# Single substitutions in a helical minibinder against a GIY-YIG nuclease family protein

The target, a GIY-YIG nuclease family protein from a Bacteroidota bacterium: MAFFVYILYSEKIDRYYIGYSENPMLRLNTRHNLGKVKATKNGIPYRMVKMKEFGSEVLAMTEEKRLKKMKSRVYLEKLIQGNW

The starting binder, 73 residues long: QTAQERKNLKQEKKDLLELLNILAKRSKDNPEFQKKVKKYKKMVRKAKDLDDAFTAFVKISALMDEVQAAEAQ

This is the structural model for those sequences.
């Protein structure tokens, strides 16, 4: 069973959102961009800019937690641009 | 380096060490992976800024891929 950590970007508010899901594209299209997720509602539309597959929910949750605490946009953009 | 940057680095080091502990647990029967975990913990502890921490993360991410690939075998 695969878990993904994913990064969305909103051009509207110029912000990134980090989440995890077994199906990030489904969650983006049927939840985030339909206004069903409080955290991303104000920035619709979002687009997927990066995701990484994990074979363990523990690893995916740990990585999502780490990235959500990240206070450096430069760090996030380096991760998006390069190898995750 | 500002107070906020120092706080961000401290949190990043904590999170990177947590990832390495998880990888060590998942690979306890693999001595080569254990050696890499120890090496990368030293790299994380020595990091002086977020650029150093990112360099360490690139190594940790590659190790994550190796551990997960070995589990799929």
């Amino acid at each position: 069973m695969a878990f993904f950590v994913y990064i969305l970007y909103s051009e509207k508010i110029d912000r990134y959102y980090i989440g995890y899901s077994e199906n990030p594209m489904l969650r983006l299209n049927t939840r985030h961009n339909l206004g069903k997720v409080k955290a991303t509602k104000n920035g619709i539309p979002y687009r997927m800019v990066k995701m990484k597959e994990f074979g363990s929910e523990v690893l995916a949750m740990t990585e999502e937690k780490r990235l959500k605490k990240m206070k450096s946009r430069v760090y996030l953009e380096k991760l998006i641009q390069g190898n995750w | 380096q500002t107070a906020q940057e120092r706080k961000n680095l401290k949190q990043e080091k904590k999170d990177l060490l947590e990832l390495l502990n998880i990888l060590a647990k998942r690979s306890k029967d693999n001595p080569e992976f254990q050696k890499k975990v120890k090496k990368y913990k030293k790299m994380v502890r020595k990091a002086k800024d977020l650029d150093d921490a990112f360099t360490a993360f690139v190594k940790i991410s590659a190790l994550m891929d190796e551990v997960q690939a070995a589990e799929a075998q």

The site on the target comprised a helical face from Val58 to Lys69, a second helical patch at Tyr75, Lys78 and Leu79, strand residues Lys52 and Phe54, and nearby loop residues including the terminal Trp84. The binder lay across it with helices 1 and 3. All structures and effects on binding here came from prediction and are plausible estimates, not measurements.

## p.Glu12Thr

With p.Glu12Thr, the modelled complex seemed far more loosely bound. Glu12, on binder helix 1, had formed a salt bridge with target Arg66, hydrogen bonded to Tyr75 and lain against Met70. Threonine is short and uncharged, so it presumably could not replace these interactions. The variant had no reliable placement on the target, and the starting design remained the running best.

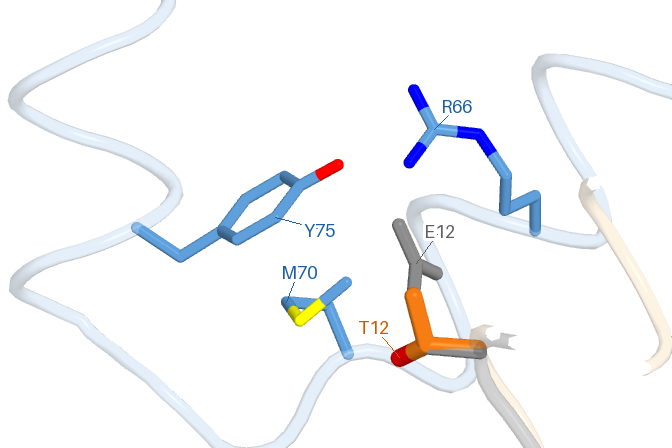
p.Glu12Thr overlaid on the earlier pose, with the old side chain gray, the new one orange, and target Arg66, Met70 and Tyr75 blue. In every panel, a dashed line is a polar contact in that particular model; some don't hold up in repeat predictions, and the text doesn't count them.

## p.Asn8Pro

Relative to the running best, p.Asn8Pro gave a poorer predicted binder and was dropped. Asn8 had rested against target Lys71 from the early part of helix 1, and with proline the docking became uncertain. Proline lacks the backbone NH that a helix needs, so local distortion may have mattered as much as the side-chain contact.

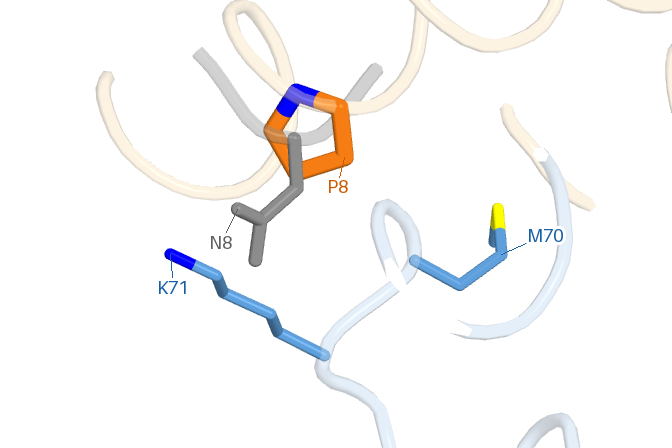
p.Asn8Pro beside target Met70 and Lys71.

## p.Phe54Asn

The substitution p.Phe54Asn was computed to be strongly unfavorable for binding and was not kept. The binder's Phe54, on helix 3, had nestled against target Tyr75, Lys78 and Leu79. A small polar amide is a poor stand-in for a broad nonpolar ring on such a surface, which probably explains why no convincing complex emerged.

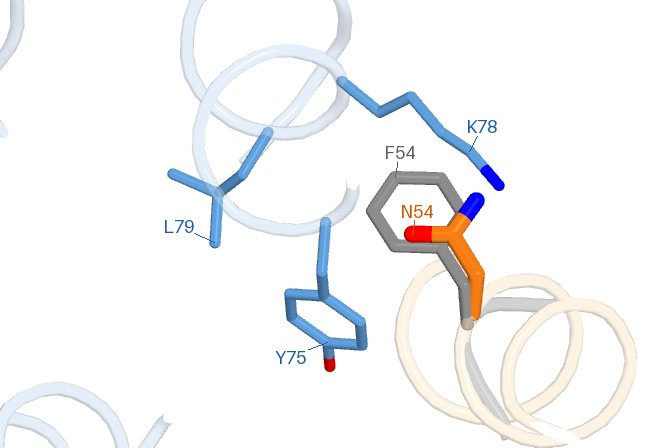
p.Phe54Asn overlaid on the earlier pose, with target Tyr75, Lys78 and Leu79.

## p.Asp65Glu

Compared with the running best, p.Asp65Glu was predicted to reduce affinity sharply, and Asp65 stayed. This helix 3 aspartate had formed a salt bridge with Lys52 on a target strand. Glutamate keeps the charge and adds only a methylene, yet the binding mode became uncertain. The longer side chain may have misplaced the carboxylate, though the contacts hardly explained so large a loss.

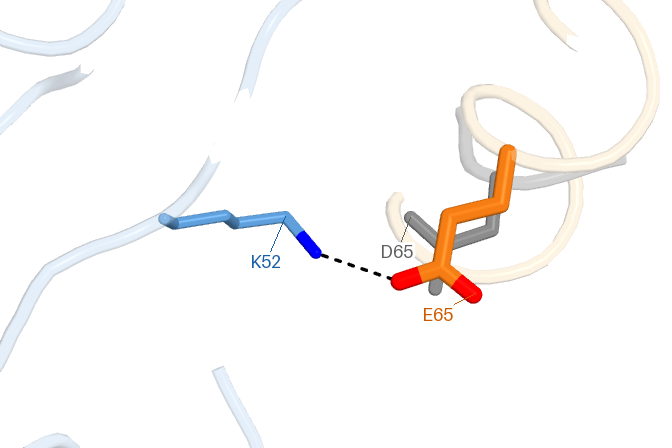
p.Asp65Glu next to target Lys52.

## p.Phe54Glu

There was reason to expect much weaker binding with p.Phe54Glu, which was also discarded. A glutamate at binder position 54 might in principle pair with target Lys78, but no dependable pose was found. The likely cost was the loss of the ring's packing on Tyr75 and Leu79, compounded by placing a charge against nonpolar surface.

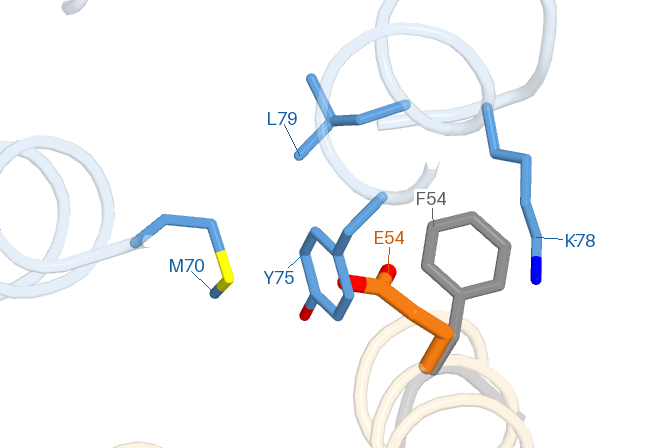
p.Phe54Glu overlaid on the earlier pose, with target Met70, Tyr75, Lys78 and Leu79.

## p.Ser61Asn

With p.Ser61Asn, the predicted complex seemed more tightly bound, and this variant became the running best. Ser61, on binder helix 3, had hydrogen bonded to the backbone of target Trp84. Asparagine kept that bond, packed against Trp84 and also hydrogen bonded to Lys52, while binder Met64 gained contact with target Leu59. The longer amide, both a donor and an acceptor, appeared to span a gap that serine could not.

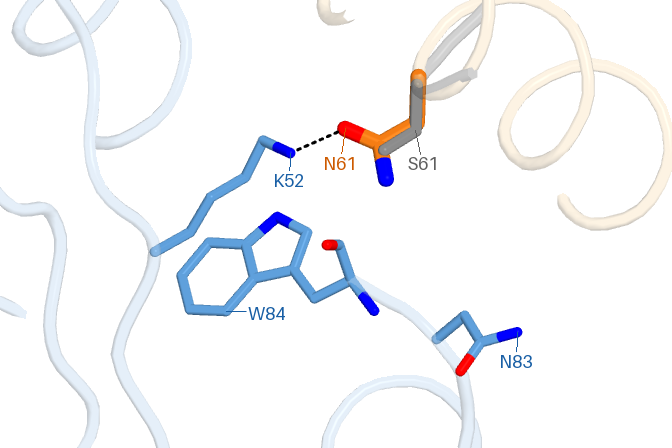
p.Ser61Asn among target Lys52, Asn83 and Trp84.

## p.Glu12Lys

Relative to the running best, p.Glu12Lys made a far poorer binder in the prediction and was set aside. It replaced the carboxylate that had engaged target Arg66 and Tyr75 with a positive charge, close to Lys71 as well. A lost salt bridge and added repulsion would account for the binder finding no well-defined position.

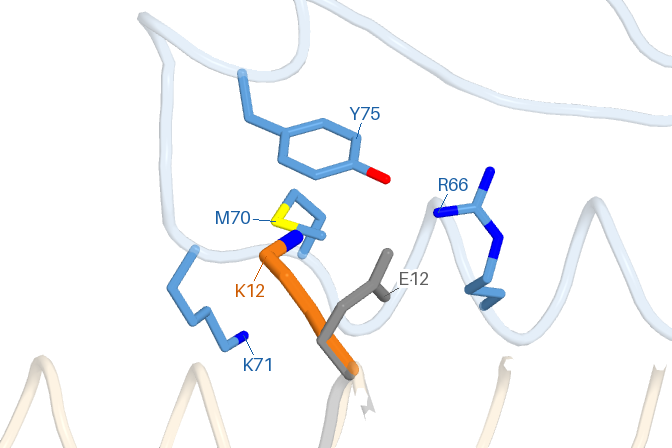
p.Glu12Lys overlaid on the earlier pose, with target Arg66, Met70, Lys71 and Tyr75.

## p.Thr55Asp

The substitution p.Thr55Asp was predicted to be favorable for binding and joined p.Ser61Asn in the running best. Neither threonine nor aspartate at this helix 3 position touched the target consistently, so the contacts did not explain the gain. Longer-range attraction to the lysine-rich site, or an effect on the binder's own fold, was possible.

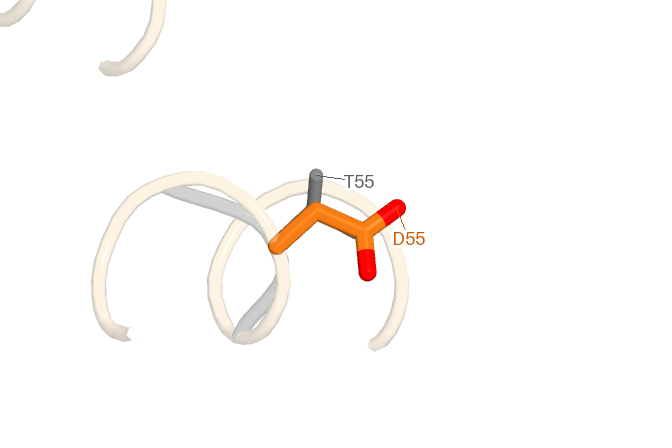
p.Thr55Asp, with no target residue close enough to be drawn.

## p.Glu12Asp

Compared with the running best, p.Glu12Asp was predicted to lower affinity greatly, so Glu12 was retained. Aspartate preserved the charge but gave no trustworthy pose. Being a methylene shorter, it probably could not reach target Arg66 and Tyr75 together while lying against Met70. Taken with threonine and lysine, this suggested that the position needed both negative charge and length.

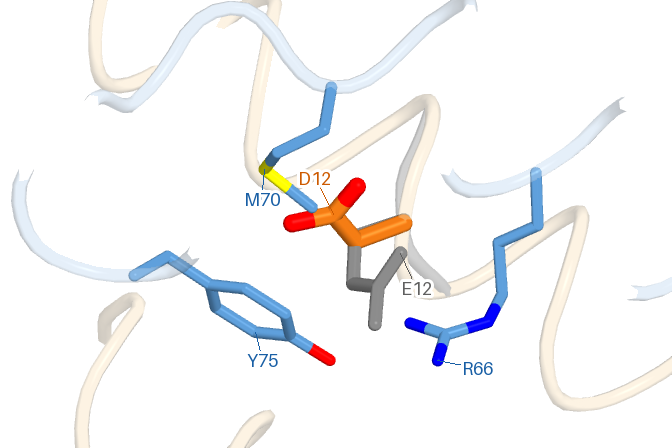
p.Glu12Asp overlaid on the earlier pose, with target Arg66, Met70 and Tyr75.

## p.Asn61Asp

There was reason to expect that p.Asn61Asp made binding much weaker, and Asn61 stayed. The binder's asparagine had linked target Lys52 to the Trp84 backbone, whereas the aspartate variant could not be docked with any certainty. Serine and asparagine can both donate a hydrogen bond, but a charged aspartate cannot. That loss, perhaps with repulsion from the modelled chain's terminal carboxylate, seemed to outweigh any attraction to Lys52.

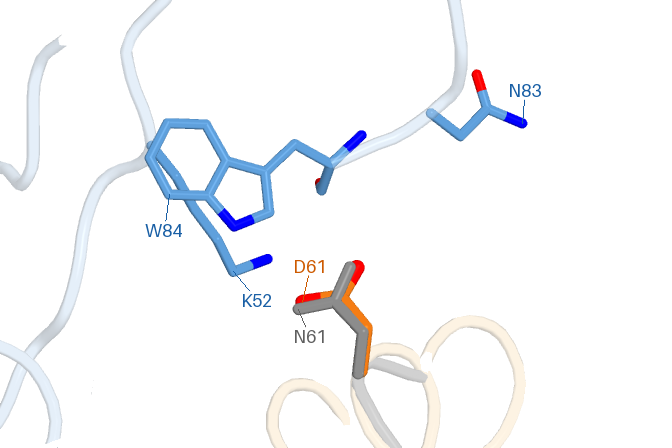
p.Asn61Asp overlaid on the earlier pose, with target Lys52, Asn83 and Trp84.

## p.Phe57Tyr

With p.Phe57Tyr, the computed complex seemed much more loosely bound, and the substitution was not adopted. Phe57, on binder helix 3, had sat among target Glu63, Arg66, Leu79 and Trp84. Tyrosine kept those neighbors and hydrogen bonded to Glu63 and Trp84, and binder Leu50 picked up target Met70. However, binder Leu19, Ile22 and Leu23 lost contact with target Thr62, Val58 and Leu59, respectively. Accommodating the hydroxyl apparently shifted the binder at the expense of helix 1 packing.

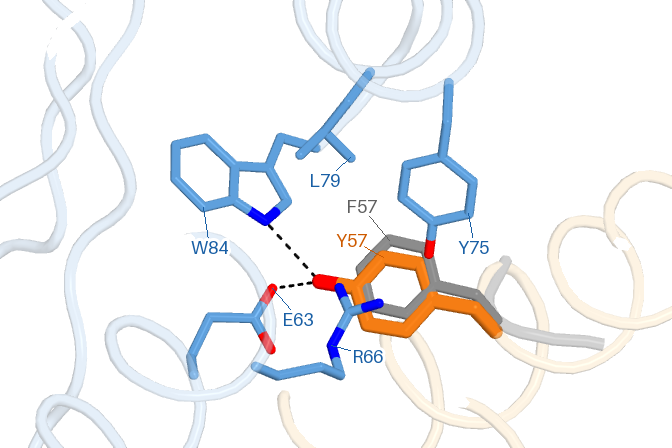
p.Phe57Tyr surrounded by target Glu63, Arg66, Tyr75, Leu79 and Trp84.

## p.Phe57His

Relative to the running best, p.Phe57His yielded a much poorer predicted binder and was dropped. No clear binding mode survived the change. Histidine's smaller, more polar ring probably filled the space between target Leu79, Trp84, Glu63 and Arg66 less well than phenylalanine had.

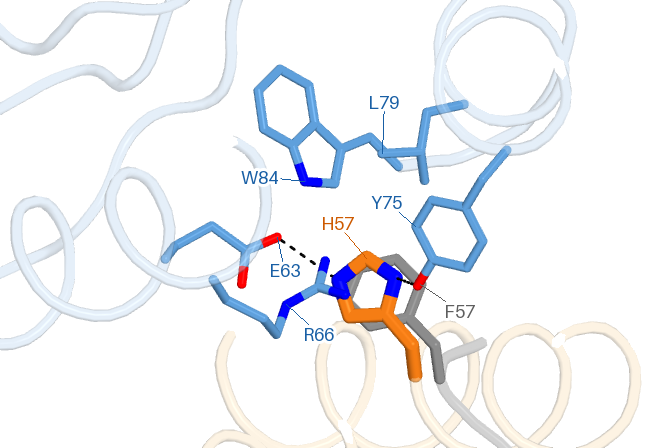
p.Phe57His with target Glu63, Arg66, Tyr75, Leu79 and Trp84.

## p.Phe57Trp

In the prediction, p.Phe57Trp was highly unfavorable for binding, so Phe57 remained. The indole still met target Arg66, Leu79 and Trp84, but no longer Glu63. Elsewhere, binder Glu12 lost its packing against Tyr75, Leu23 against Leu59, and Asn61 against Trp84. The larger ring seemed to prop the interface apart, and the series pointed to a pocket closely matched to phenylalanine in size and polarity.

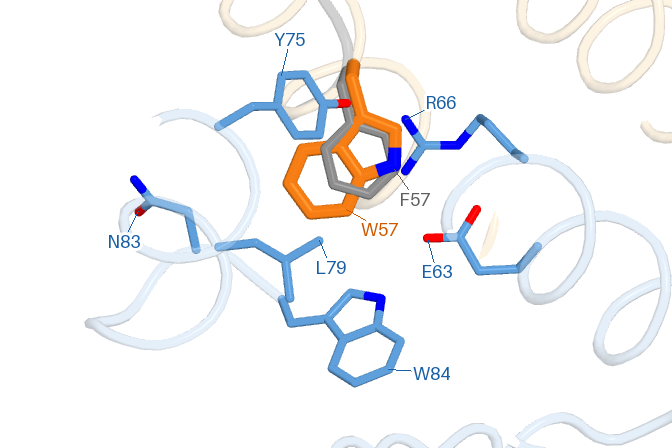
p.Phe57Trp amid target Glu63, Arg66, Tyr75, Leu79, Asn83 and Trp84.

## p.Gln68Leu

Compared with the running best, p.Gln68Leu was predicted to reduce affinity substantially and was not carried forward. Gln68, late in binder helix 3, had lain against the target's Phe54 and Leu59 and hydrogen bonded to the backbone of Gly55 and Ser56. Leucine offers nonpolar bulk but cannot satisfy those backbone groups, a plausible reason why the pose became unreliable.

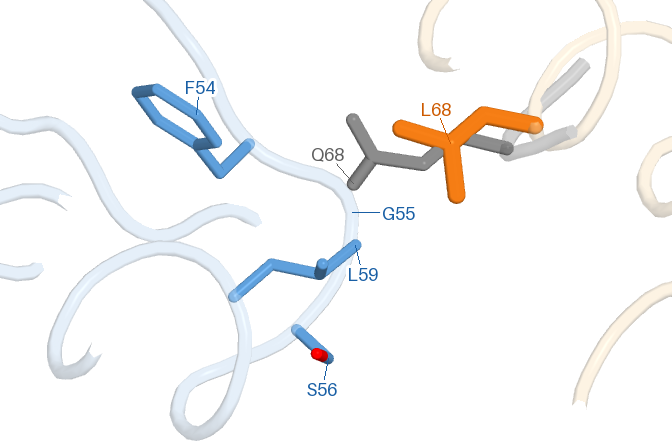
p.Gln68Leu near target Phe54, Gly55, Ser56 and Leu59.

## p.Phe54Leu

There was reason to expect far weaker binding with p.Phe54Leu, and the running best stood. Leucine at binder position 54 still touched target Tyr75 and Lys78 but no longer reached Leu79, and binder Leu23 lost contact with target Leu59. Hydrophobicity alone thus seemed insufficient without the reach and flat face of the ring.

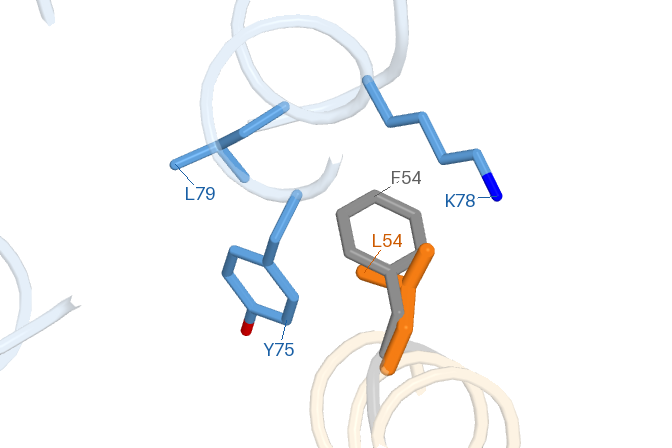
p.Phe54Leu against target Tyr75, Lys78 and Leu79.

## p.Glu18Lys

With p.Glu18Lys, the modelled complex seemed far less tightly bound, and Glu18 was kept. This helix 1 glutamate had only grazed target Thr62, whereas lysine packed against it, so the direct contacts did not explain the loss. Reversing the charge near the basic face bearing target Lys65, Arg66 and Lys69 may have been responsible.

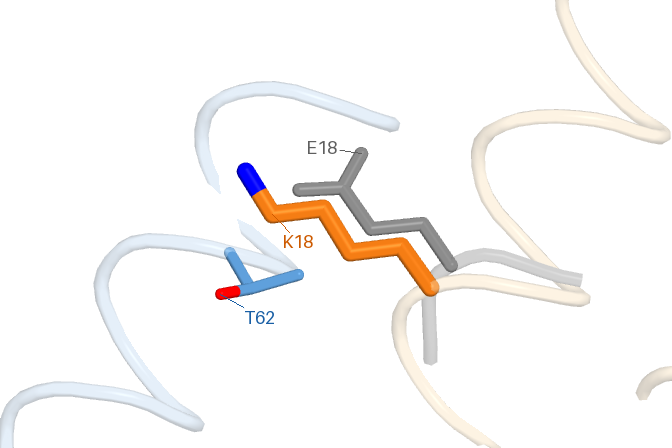
p.Glu18Lys beside target Thr62.

## p.Phe54Ile

Relative to the running best, p.Phe54Ile made a far poorer predicted binder and was discarded. Unlike leucine, isoleucine at binder position 54 gave no credible docking. Its compact, β-branched side chain presumably could not cover target Tyr75, Lys78 and Leu79. Like the other replacements here, it lacked the aromatic ring.

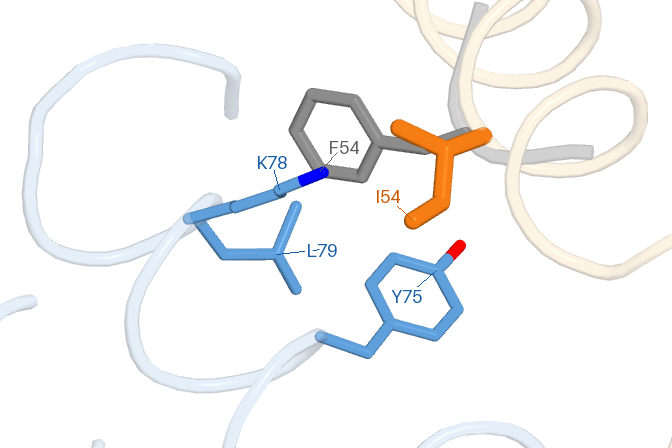
p.Phe54Ile with target Tyr75, Lys78 and Leu79.

## p.Arg26Met

The substitution p.Arg26Met was computed to be favorable for binding and was carried forward. Arg26, toward the end of binder helix 1, had hydrogen bonded to target Ser56 and leaned on Leu59. Methionine gave up the hydrogen bond and packed against both residues. A flexible nonpolar side chain probably suited the Leu59 patch better, and removing a positive charge may also have helped against this basic target.

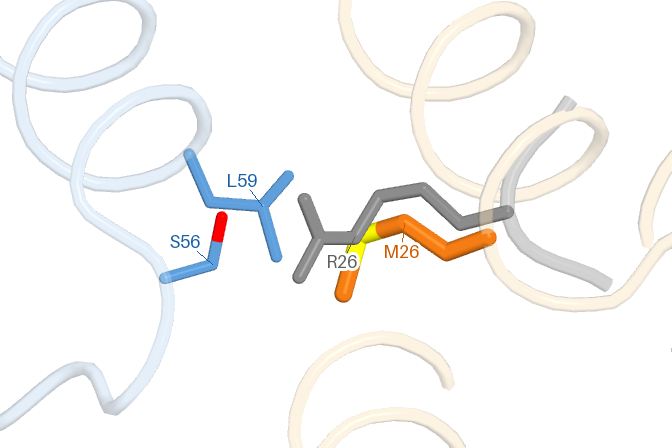
p.Arg26Met against target Ser56 and Leu59.

## The final design and what the target wants

The best design overall carried p.Arg26Met/p.Thr55Asp/p.Ser61Asn. It was predicted to bind far better than the starting design, and its interface was modelled with confidence.

Its sequence: QTAQERKNLKQEKKDLLELLNILAKMSKDNPEFQKKVKKYKKMVRKAKDLDDAFDAFVKINALMDEVQAAEAQ

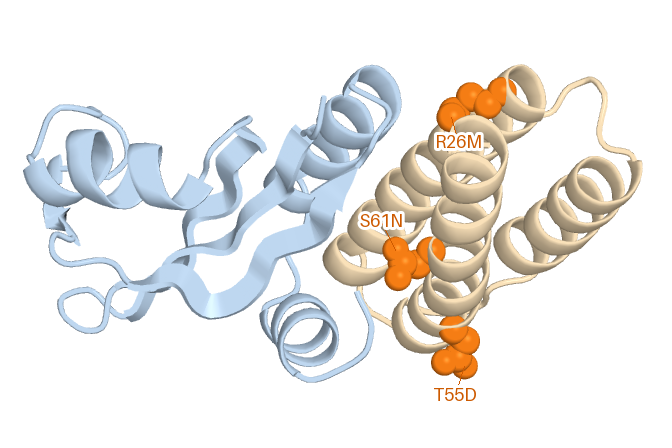
The whole final complex, with the target pale blue, the binder pale orange, and the side chains that differ from the start as orange spheres.

On binder helix 3, the predictions favored phenylalanine at position 54, against target Tyr75, Lys78 and Leu79, and at position 57, among Glu63, Arg66, Leu79 and Trp84. Polar or aliphatic replacements at 54, and larger or more polar rings at 57, all fared much worse. Further along, they favored a neutral amide at 61 between target Lys52 and Trp84, the short aspartate at 65 for Lys52, and glutamine at 68 for the Gly55–Ser56 backbone. Aspartate at 55 helped without direct contact.

On binder helix 1, they favored the full-length glutamate at 12 for target Arg66 and Tyr75, and glutamate at 18, which formed a salt bridge with Lys65 in the final model. Methionine at 26 extended the nonpolar strip of Leu19, Ile22 and Leu23 over target Val58, Leu59 and Thr62. That strip's original residues were never varied, nor were binder Asp15 and Asp51, which paired with target Lys69 and Lys78.

The predictions argued against positive charges facing the basic helix, proline within helix 1, and changing the length of a salt-bridging acid. They also argued against taking an added contact as a gain in itself, since new hydrogen bonds at position 57 came with lost packing elsewhere and much weaker predicted binding.